The target was the BRCT domain of mouse ECT2: MLNLVLCFTGFRKKEELVKLVTLVHHMGGVIRKECNSKVTHLVANCTQGEKFRVAVSLGTPIMKPEWIYKAWERRNEQCFCAAVD

The starting binder was a 126-residue nanobody: QVQLVESGGGLVQAGGSLRLSCAASGRTSSLYATGWFRQAPGKEREIVGAISDFYINPYYADSVRGRVTISRDYAQNTVYLQMNSLKPEDTAVYYCAAGTSAYLGGPRYESYYDYWGQGTQVTVSS

Here is the predicted structure of the unmutated complex.
């Protein structure tokens, strides 16, 4: 996830959000609280709210949380072996 | 191996509608995303939209948002592009593309798609 800037919306359970944030950080992604033009992807657990509407307006890709888990799974398969992975 | 075949292109008057189909065959279980691209004469190929199990909603480029709808029929391994309110500037060859690496990308980047169809011509007359 190098060069990706993610924003999150619709996560009610703190433990799930923490897990996702942790995975994104391990993959080299950056997380922002606001959804604006600097955000490359919105990760949404709902289809409502201001962040969702902003992402639609800006044409920002809106991803399910499963995307992060799949990216983590695939990253381990492509690891350098010499890195922190 | 995956093979993609587009169909449904043709000539239509401005303001009209057209539905393109992208039928996939082969090892389709490995695909994570299907995208529609178009190339007008003398222009670079550009994204129209994309669908994936990882997207909340299909992605649409700004130039077509509100006028197109992408949908999928899992039973037939077919992805559709419904285009409404067509304009002469929508005239292009339309390609479907499919990829196994959707987790890495924005849907607009051609390099994320591993398989490409031959294209189908859409011509919108005034």

Residues are numbered sequentially along each chain, not by an antibody scheme. Every structure here was computed, and every change in binding reflects a model's assessment of that structure, not a measurement.

The site combined a helix carrying the target's E66, W67, K70, A71 and R74, the loop from P61 to K64 just before it, and a strand bearing H41. In the starting design, the binder's CDR2 lay along that loop, with F54 and I56 pairing backbone to backbone with the target's K64 and I62. From CDR3, the binder's T100, Y103 and G105 hydrogen bonded to the target's R74, Q78 and H41, respectively. Each variant was built on the best design up to that point, called the working design.

## Variant 1

My read on I56→Q and Y59→T, both in CDR2, was a probable loss in affinity. The binder's I56 had packed against the target's I62 and K64, while Y59 only grazed the target's G59. The model could not place the variant with confidence. Polar glutamine may have suited that greasy contact poorly, though the two mutations were not separated.

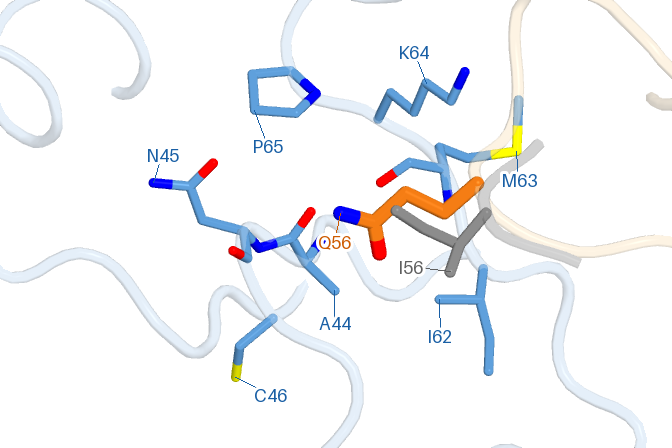
I56→Q laid onto the earlier design's pose near the target's I62, M63 and K64, with the old side chain gray, the new one orange and target residues blue. Only one of the repeated predictions is pictured each time, with dashes for its possible hydrogen bonds; the description keeps to bonds found in a majority of the models.

## Variant 2

A102→L, Y112→W and D114→N, all in CDR3, were predicted to make the binder bind better. Alanine had only brushed the target's W67. Leucine hydrogen bonded to it through the backbone and packed against the target's K70, A71 and F80. The binder's W112 just reached the target's A83, and N114 made no lasting contact. The binder's T100 also gained a backbone hydrogen bond to the target's Q78. Filling space beside the helix was a plausible source of the gain, though leucine did not act alone. All three mutations were carried forward.

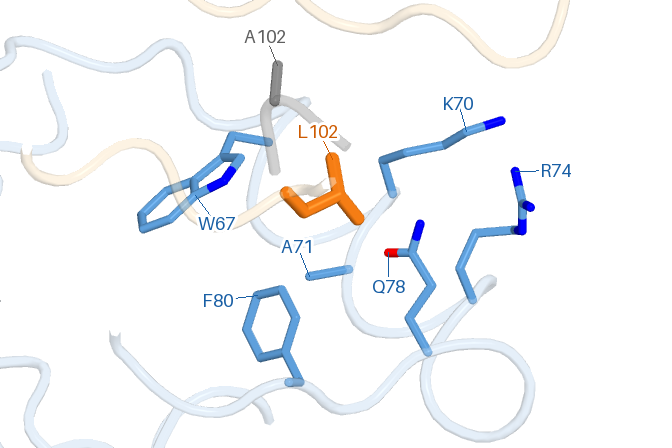
A102→L beside the target's W67, K70, A71 and F80.

## Variant 3

D53→Q with F54→V was likely a large setback for binding. The binder's D53 had made a backbone hydrogen bond to the target's K64, and the F54 ring had rested on the target's E66, W67 and K70. No reliable pose emerged. Valine probably could not cover the same surface, and glutamine also removed a negative charge near a lysine.

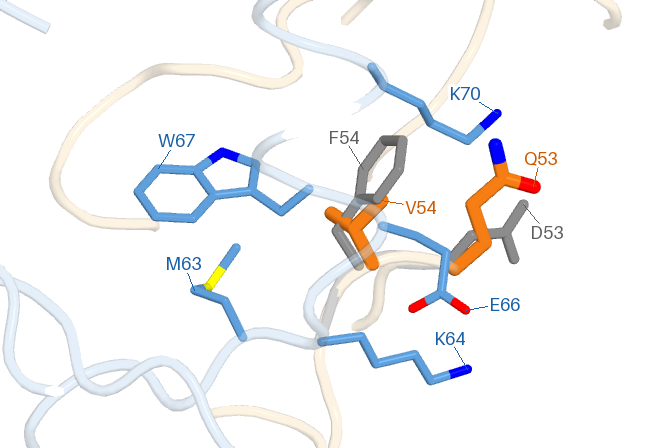
F54→V and D53→Q near the target's K64, E66, W67 and K70.

## Variant 4

The variant with L102→R, G105→S and Y109→S was a far weaker predicted binder than the working design, and its placement was uncertain. Arginine put a positive charge where leucine had packed beside the target's K70, which may have been repulsive. The binder's G105 had bonded through its backbone to the target's H41, whereas Y109 had no stable contact to lose.

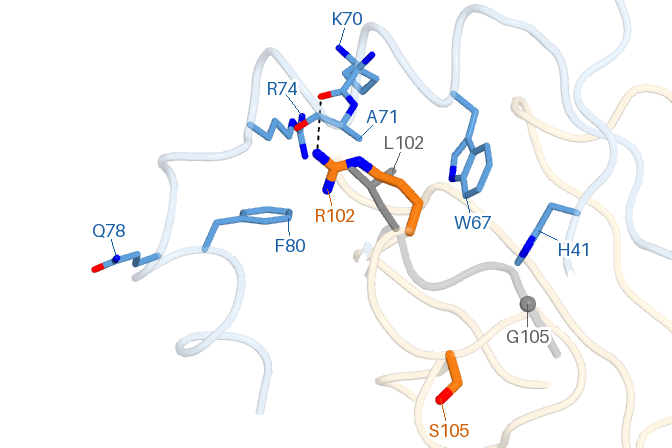
L102→R and G105→S near the target's H41, W67, K70 and F80.

## Variant 5

With D53→W, S101→E, Y103→T and G105→V, the binder likely ranked far below the working design. Its Y103 had packed along the target's C79, F80 and C81 and hydrogen bonded to the backbone there, a reach that threonine lacks. The binder's S101 had been marginal, but positions 53 and 105 had both supplied backbone hydrogen bonds. With four mutations and no dependable pose, the cause stayed open.

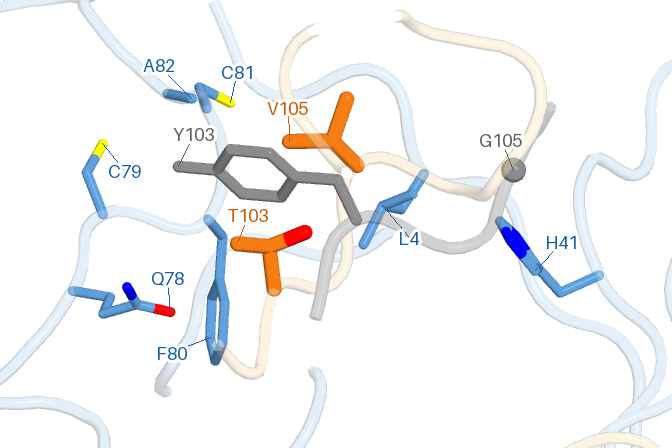
Y103→T and G105→V near the target's H41, C79, F80 and C81.

## Variant 6

With L102→A and G105→R, the binder's predicted hold on the target loosened. The model settled on no clear pose. Returning to alanine removed the side chain that had packed on the target's K70, A71 and F80, a plausible cost. The effect of arginine near the target's H41 could not be judged from this pair alone.

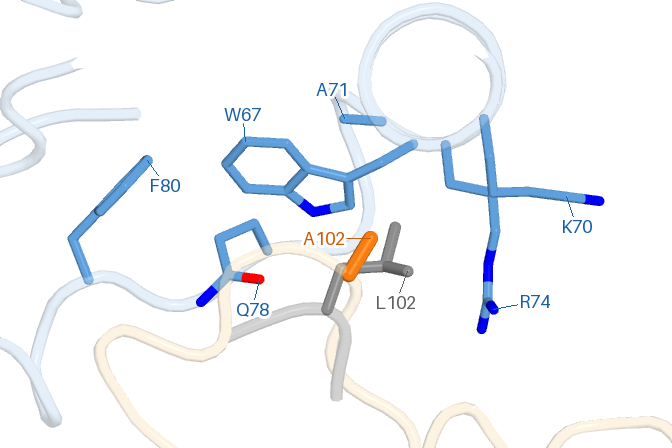
L102→A beside the target's K70, A71 and F80.

## Variant 7

I read Y32→H, F54→H and G105→L as a probable large loss in affinity. In CDR1, the binder's Y32 had packed on the target's K70 and hydrogen bonded to R74, and its F54 had leaned on the same lysine. Histidine is smaller and more polar than either ring, so this support may have weakened on both sides. There was no trustworthy pose to confirm that, or to show what leucine did.

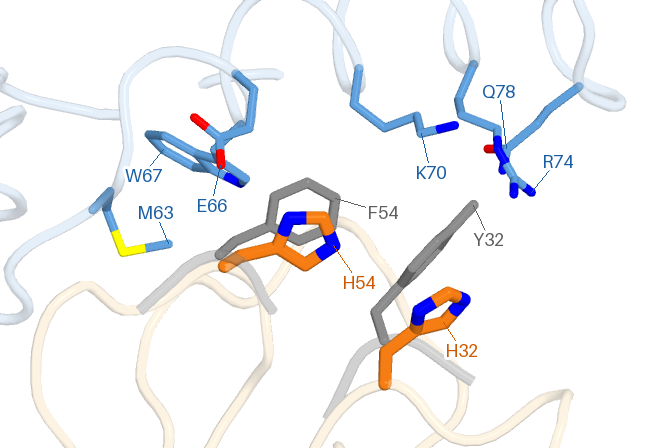
F54→H and Y32→H near the target's W67, K70 and R74.

## Variant 8

Y55→N, L104→I and R108→G were expected to make binding much worse. The binder's Y55 and L104 had both packed on the target's M63, while R108 had no regular partner. The variant could not be placed reliably. Methionine favors nonpolar neighbors, so a small amide and a differently branched side chain together may have left it poorly covered.

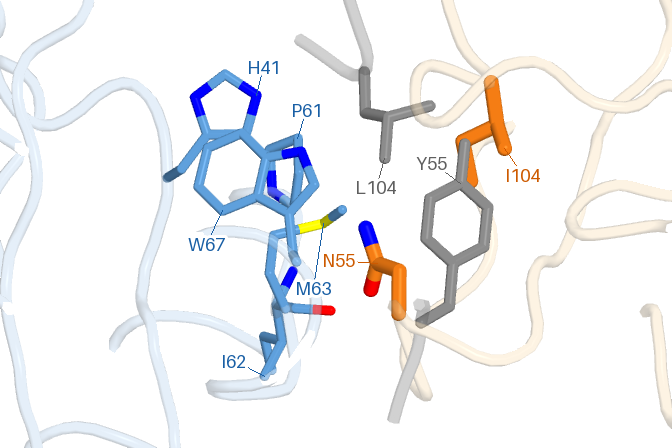
Y55→N and L104→I around the target's P61, I62 and M63.

## Variant 9

I56→L with L104→I was likely a wash for binding. The binder's L56 kept the backbone pairing with the target's I62 and packed on T47, F52 and I62, while I104 lost contact with the target's M63. Gains and losses may have cancelled. Because L104→I was tolerated here, it was unlikely to explain variant 8 by itself. Neither mutation was kept.

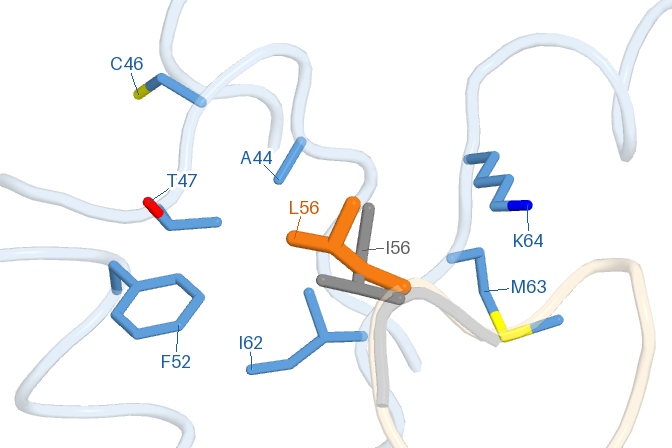
I56→L among the target's T47, F52 and I62.

## Variant 10

Set against the working design, the variant with F54→H, I56→V, W112→F and N114→D was computed to bind far more weakly. It had no convincing pose. The binder's positions 112 and 114 had made little or no contact, so suspicion fell on CDR2. There, the residues pairing with the target's I62 and K64 both lost nonpolar surface.

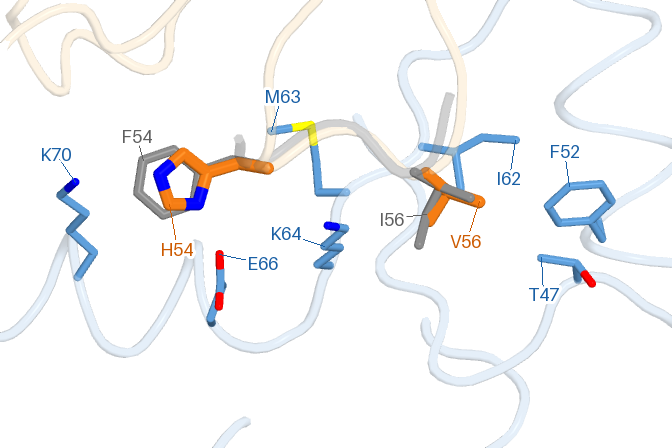
I56→V and F54→H near the target's I62, K64, E66 and K70.

## Variant 11

With G105→R and P107→L, the binder likely ranked above the working design. Glycine's backbone hydrogen bond to the target's H41 gave way to an arginine that packed on T40 and H41 and formed a salt bridge with the target's D85. Position 107 had no persistent contact before or after, although removing proline could have changed the loop's flexibility. Both mutations were carried forward. Since G105→R had also appeared in variant 6, that earlier loss now pointed more toward L102→A.

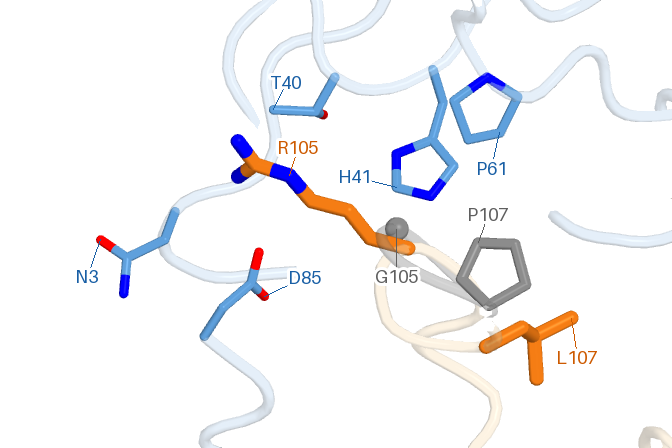
G105→R and P107→L near the target's T40, H41, P61 and D85.

## Variant 12

With Y32→R, F54→E, L102→D and L104→K, the modelled hold loosened sharply, leaving no credible pose. Each mutation put a charge on a side chain that had packed against the target, on its helix or on M63. The nearby K70 and R74 of the target might seem to invite acids. However, burying a charge means stripping away its water, and that cost probably went unpaid.

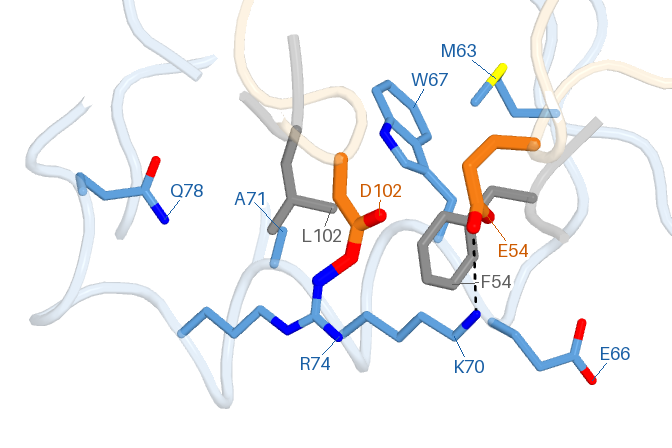
F54→E and L102→D near the target's E66, W67, K70 and R74.

## Variant 13

My read on F54→K, L102→K and L104→S was a steep drop in predicted affinity. The binder's F54 and L102 had both packed against the target's K70, and its L104 against M63. Again the pose was unresolved. Lysines had fared no better than acids at 54 and 102, suggesting that lost nonpolar packing mattered more than the sign of the charge.

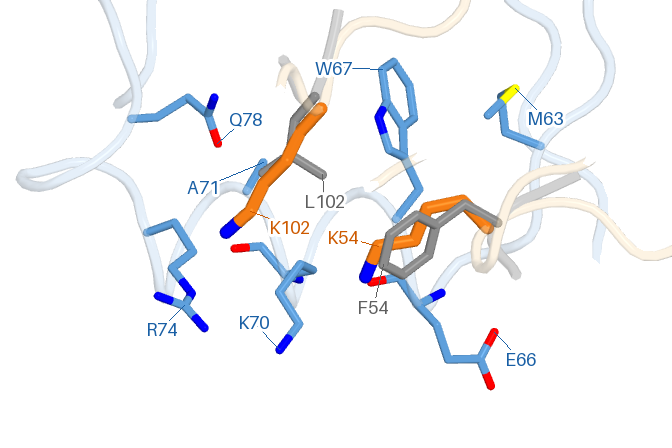
L102→K and F54→K laid onto the earlier design's pose near the target's W67, K70 and R74.

## Variant 14

A33→I, D53→E, Y55→L and Y103→I were predicted to improve binding. The binder's Y103 had by now shifted toward the target's M1, L4 and A82. Isoleucine instead packed on the target's F80 and A83 and made a backbone hydrogen bond to H41. The binder's L55 kept the contact with the target's M63 and added P61, E53 kept the backbone bond to the target's K64, and I33 stayed off the interface. Compact aliphatic side chains may have fitted these nonpolar patches better than tyrosines, but no single mutation could be credited. All four joined the working design.

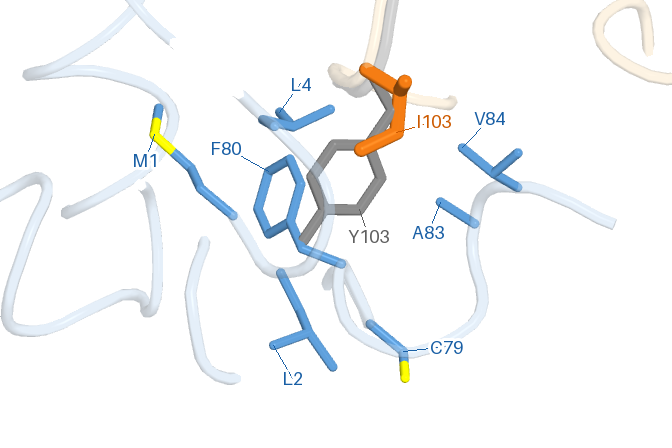
Y103→I near the target's M1, L4, F80 and A83.

## Variant 15

Y32→W, I56→M, I103→F and L104→V were likely a major setback for binding. The binder was still placed, but its pose shifted. Its W32 lost the hydrogen bond to the target's R74, and M56 kept the target's I62 but lost A44 and M63. The binder's F103 packed on the target's L4, W67 and F80, yet neither it nor V104 retained a backbone bond to H41. All four replacements were hydrophobic, so shape and hydrogen bonding apparently mattered as well.

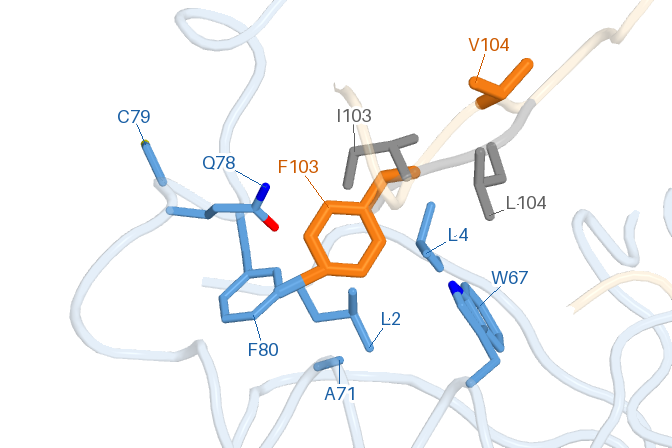
I103→F and L104→V near the target's L4, W67 and F80.

## Variant 16

The variant with E53→W, F54→W, L102→F and L104→W was predicted to be a much weaker binder than the working design. The original residues had fitted against the target's M63, K64 and helix, each making a backbone hydrogen bond. Larger rings may have held the two backbones apart, although without a firm pose any clash remained a guess.

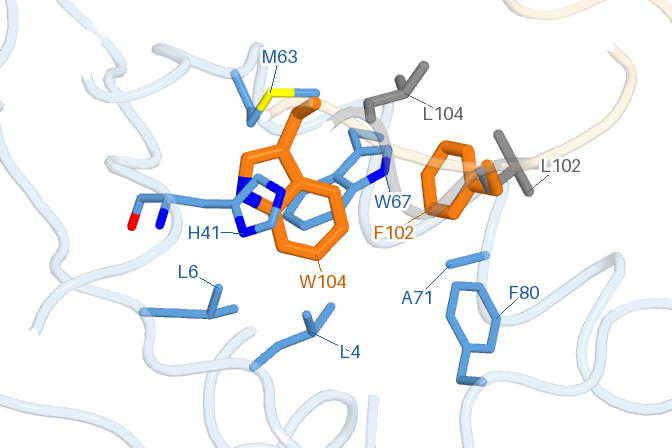
L102→F and L104→W laid onto the earlier design's pose near the target's H41, M63, W67 and F80.

## Variant 17

With L55→F and L102→I, the binder likely ranked alongside the working design. Its F55 kept the target's M63 but lost P61. Its I102 retained the backbone bond to the target's W67 and packed on W67, K70, A71 and Q78, giving up R74, F80 and the bond to Q78. Similar nonpolar side chains seemed able to do much the same job. The working design was left unchanged.

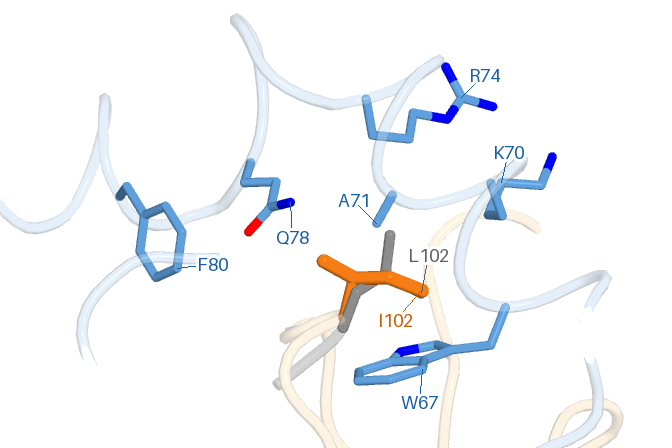
L102→I beside the target's W67, K70, A71 and Q78.

## Variant 18

With E53→Q, S101→R, L102→F and R105→W, the expected hold loosened greatly, and no pose was convincing. The binder lost its acid near the target's K64 and its arginine on T40 and H41, while the lightly engaged S101 became large and charged. As in variant 16, phenylalanine may have been too bulky at 102, but it was never tested alone.

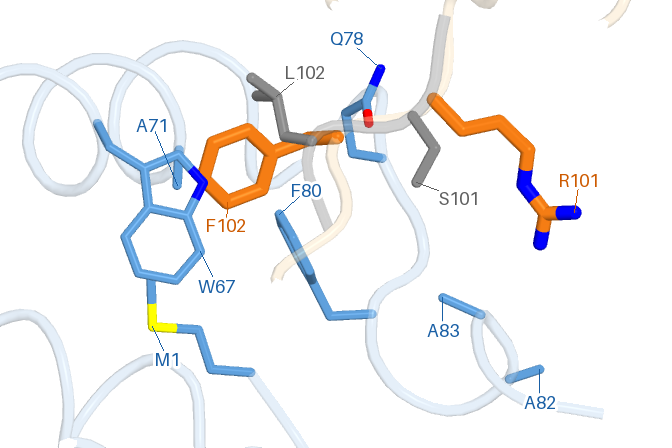
L102→F and S101→R laid onto the earlier design's pose near the target's W67, A71, Q78 and F80.

## Variant 19

I read F54→Y, L55→W, L102→V and S111→E as a probable large loss in affinity. The binder's Y54 kept phenylalanine's contacts and added a hydrogen bond to the target's K70. However, W55 lost the target's P61, and V102 lost its packing on F80 and its backbone bonds to W67 and Q78. The binder's Y32 also left the target's K70 and R74 for W67, while E111 stayed out of contact. One new hydrogen bond apparently could not offset the disturbance along the helix.

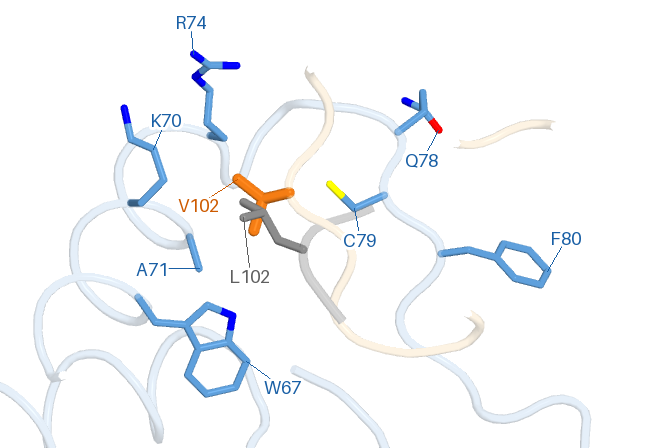
L102→V beside the target's W67, K70, A71 and R74.

## What the target wants

The best design was variant 14, which had a confidently modelled interface and was predicted to bind far better than the start. It carried A33→I, D53→E, Y55→L, A102→L, Y103→I, G105→R, P107→L, Y112→W and D114→N.

Its sequence was: QVQLVESGGGLVQAGGSLRLSCAASGRTSSLYITGWFRQAPGKEREIVGAISEFLINPYYADSVRGRVTISRDYAQNTVYLQMNSLKPEDTAVYYCAAGTSLILRGLRYESWYNYWGQGTQVTVSS

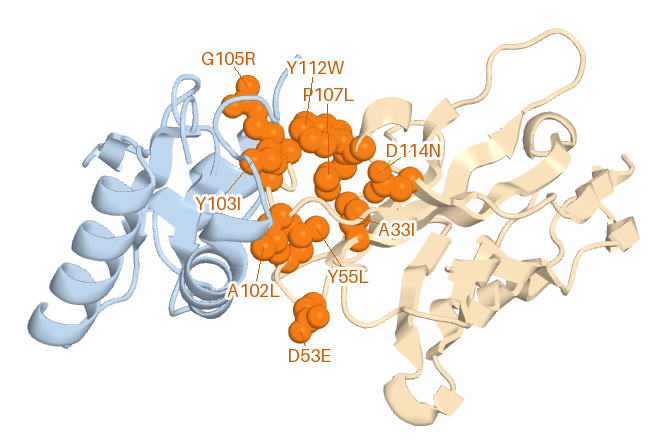
The whole final complex, with the target pale blue, the binder pale orange and side chains that differ from the start as orange spheres.

In CDR2, the predictions favored backbone pairing with the target's I62 and K64, supported by well-fitted side chains. That meant phenylalanine at 54 against the target's E66, W67 and K70, leucine or phenylalanine at 55 on M63, and isoleucine or leucine at 56 on I62. Either acid served at 53. In CDR1, tyrosine at 32 could both pack on the target's K70 and bond to R74.

In CDR3, they favored leucine or isoleucine at 102 against the target's helix, isoleucine at 103 on F80 and A83, leucine at 104 on M63, and arginine at 105 over T40 and H41. The backbones of 103 and 104 also bonded to the target's H41.

Because mutations always came in groups, these preferences remained inferences. The predictions argued against charged or small polar side chains at 54, 102 and 104, against shrinking or greatly enlarging 102, and against combinations that disturbed the backbone hydrogen bonds.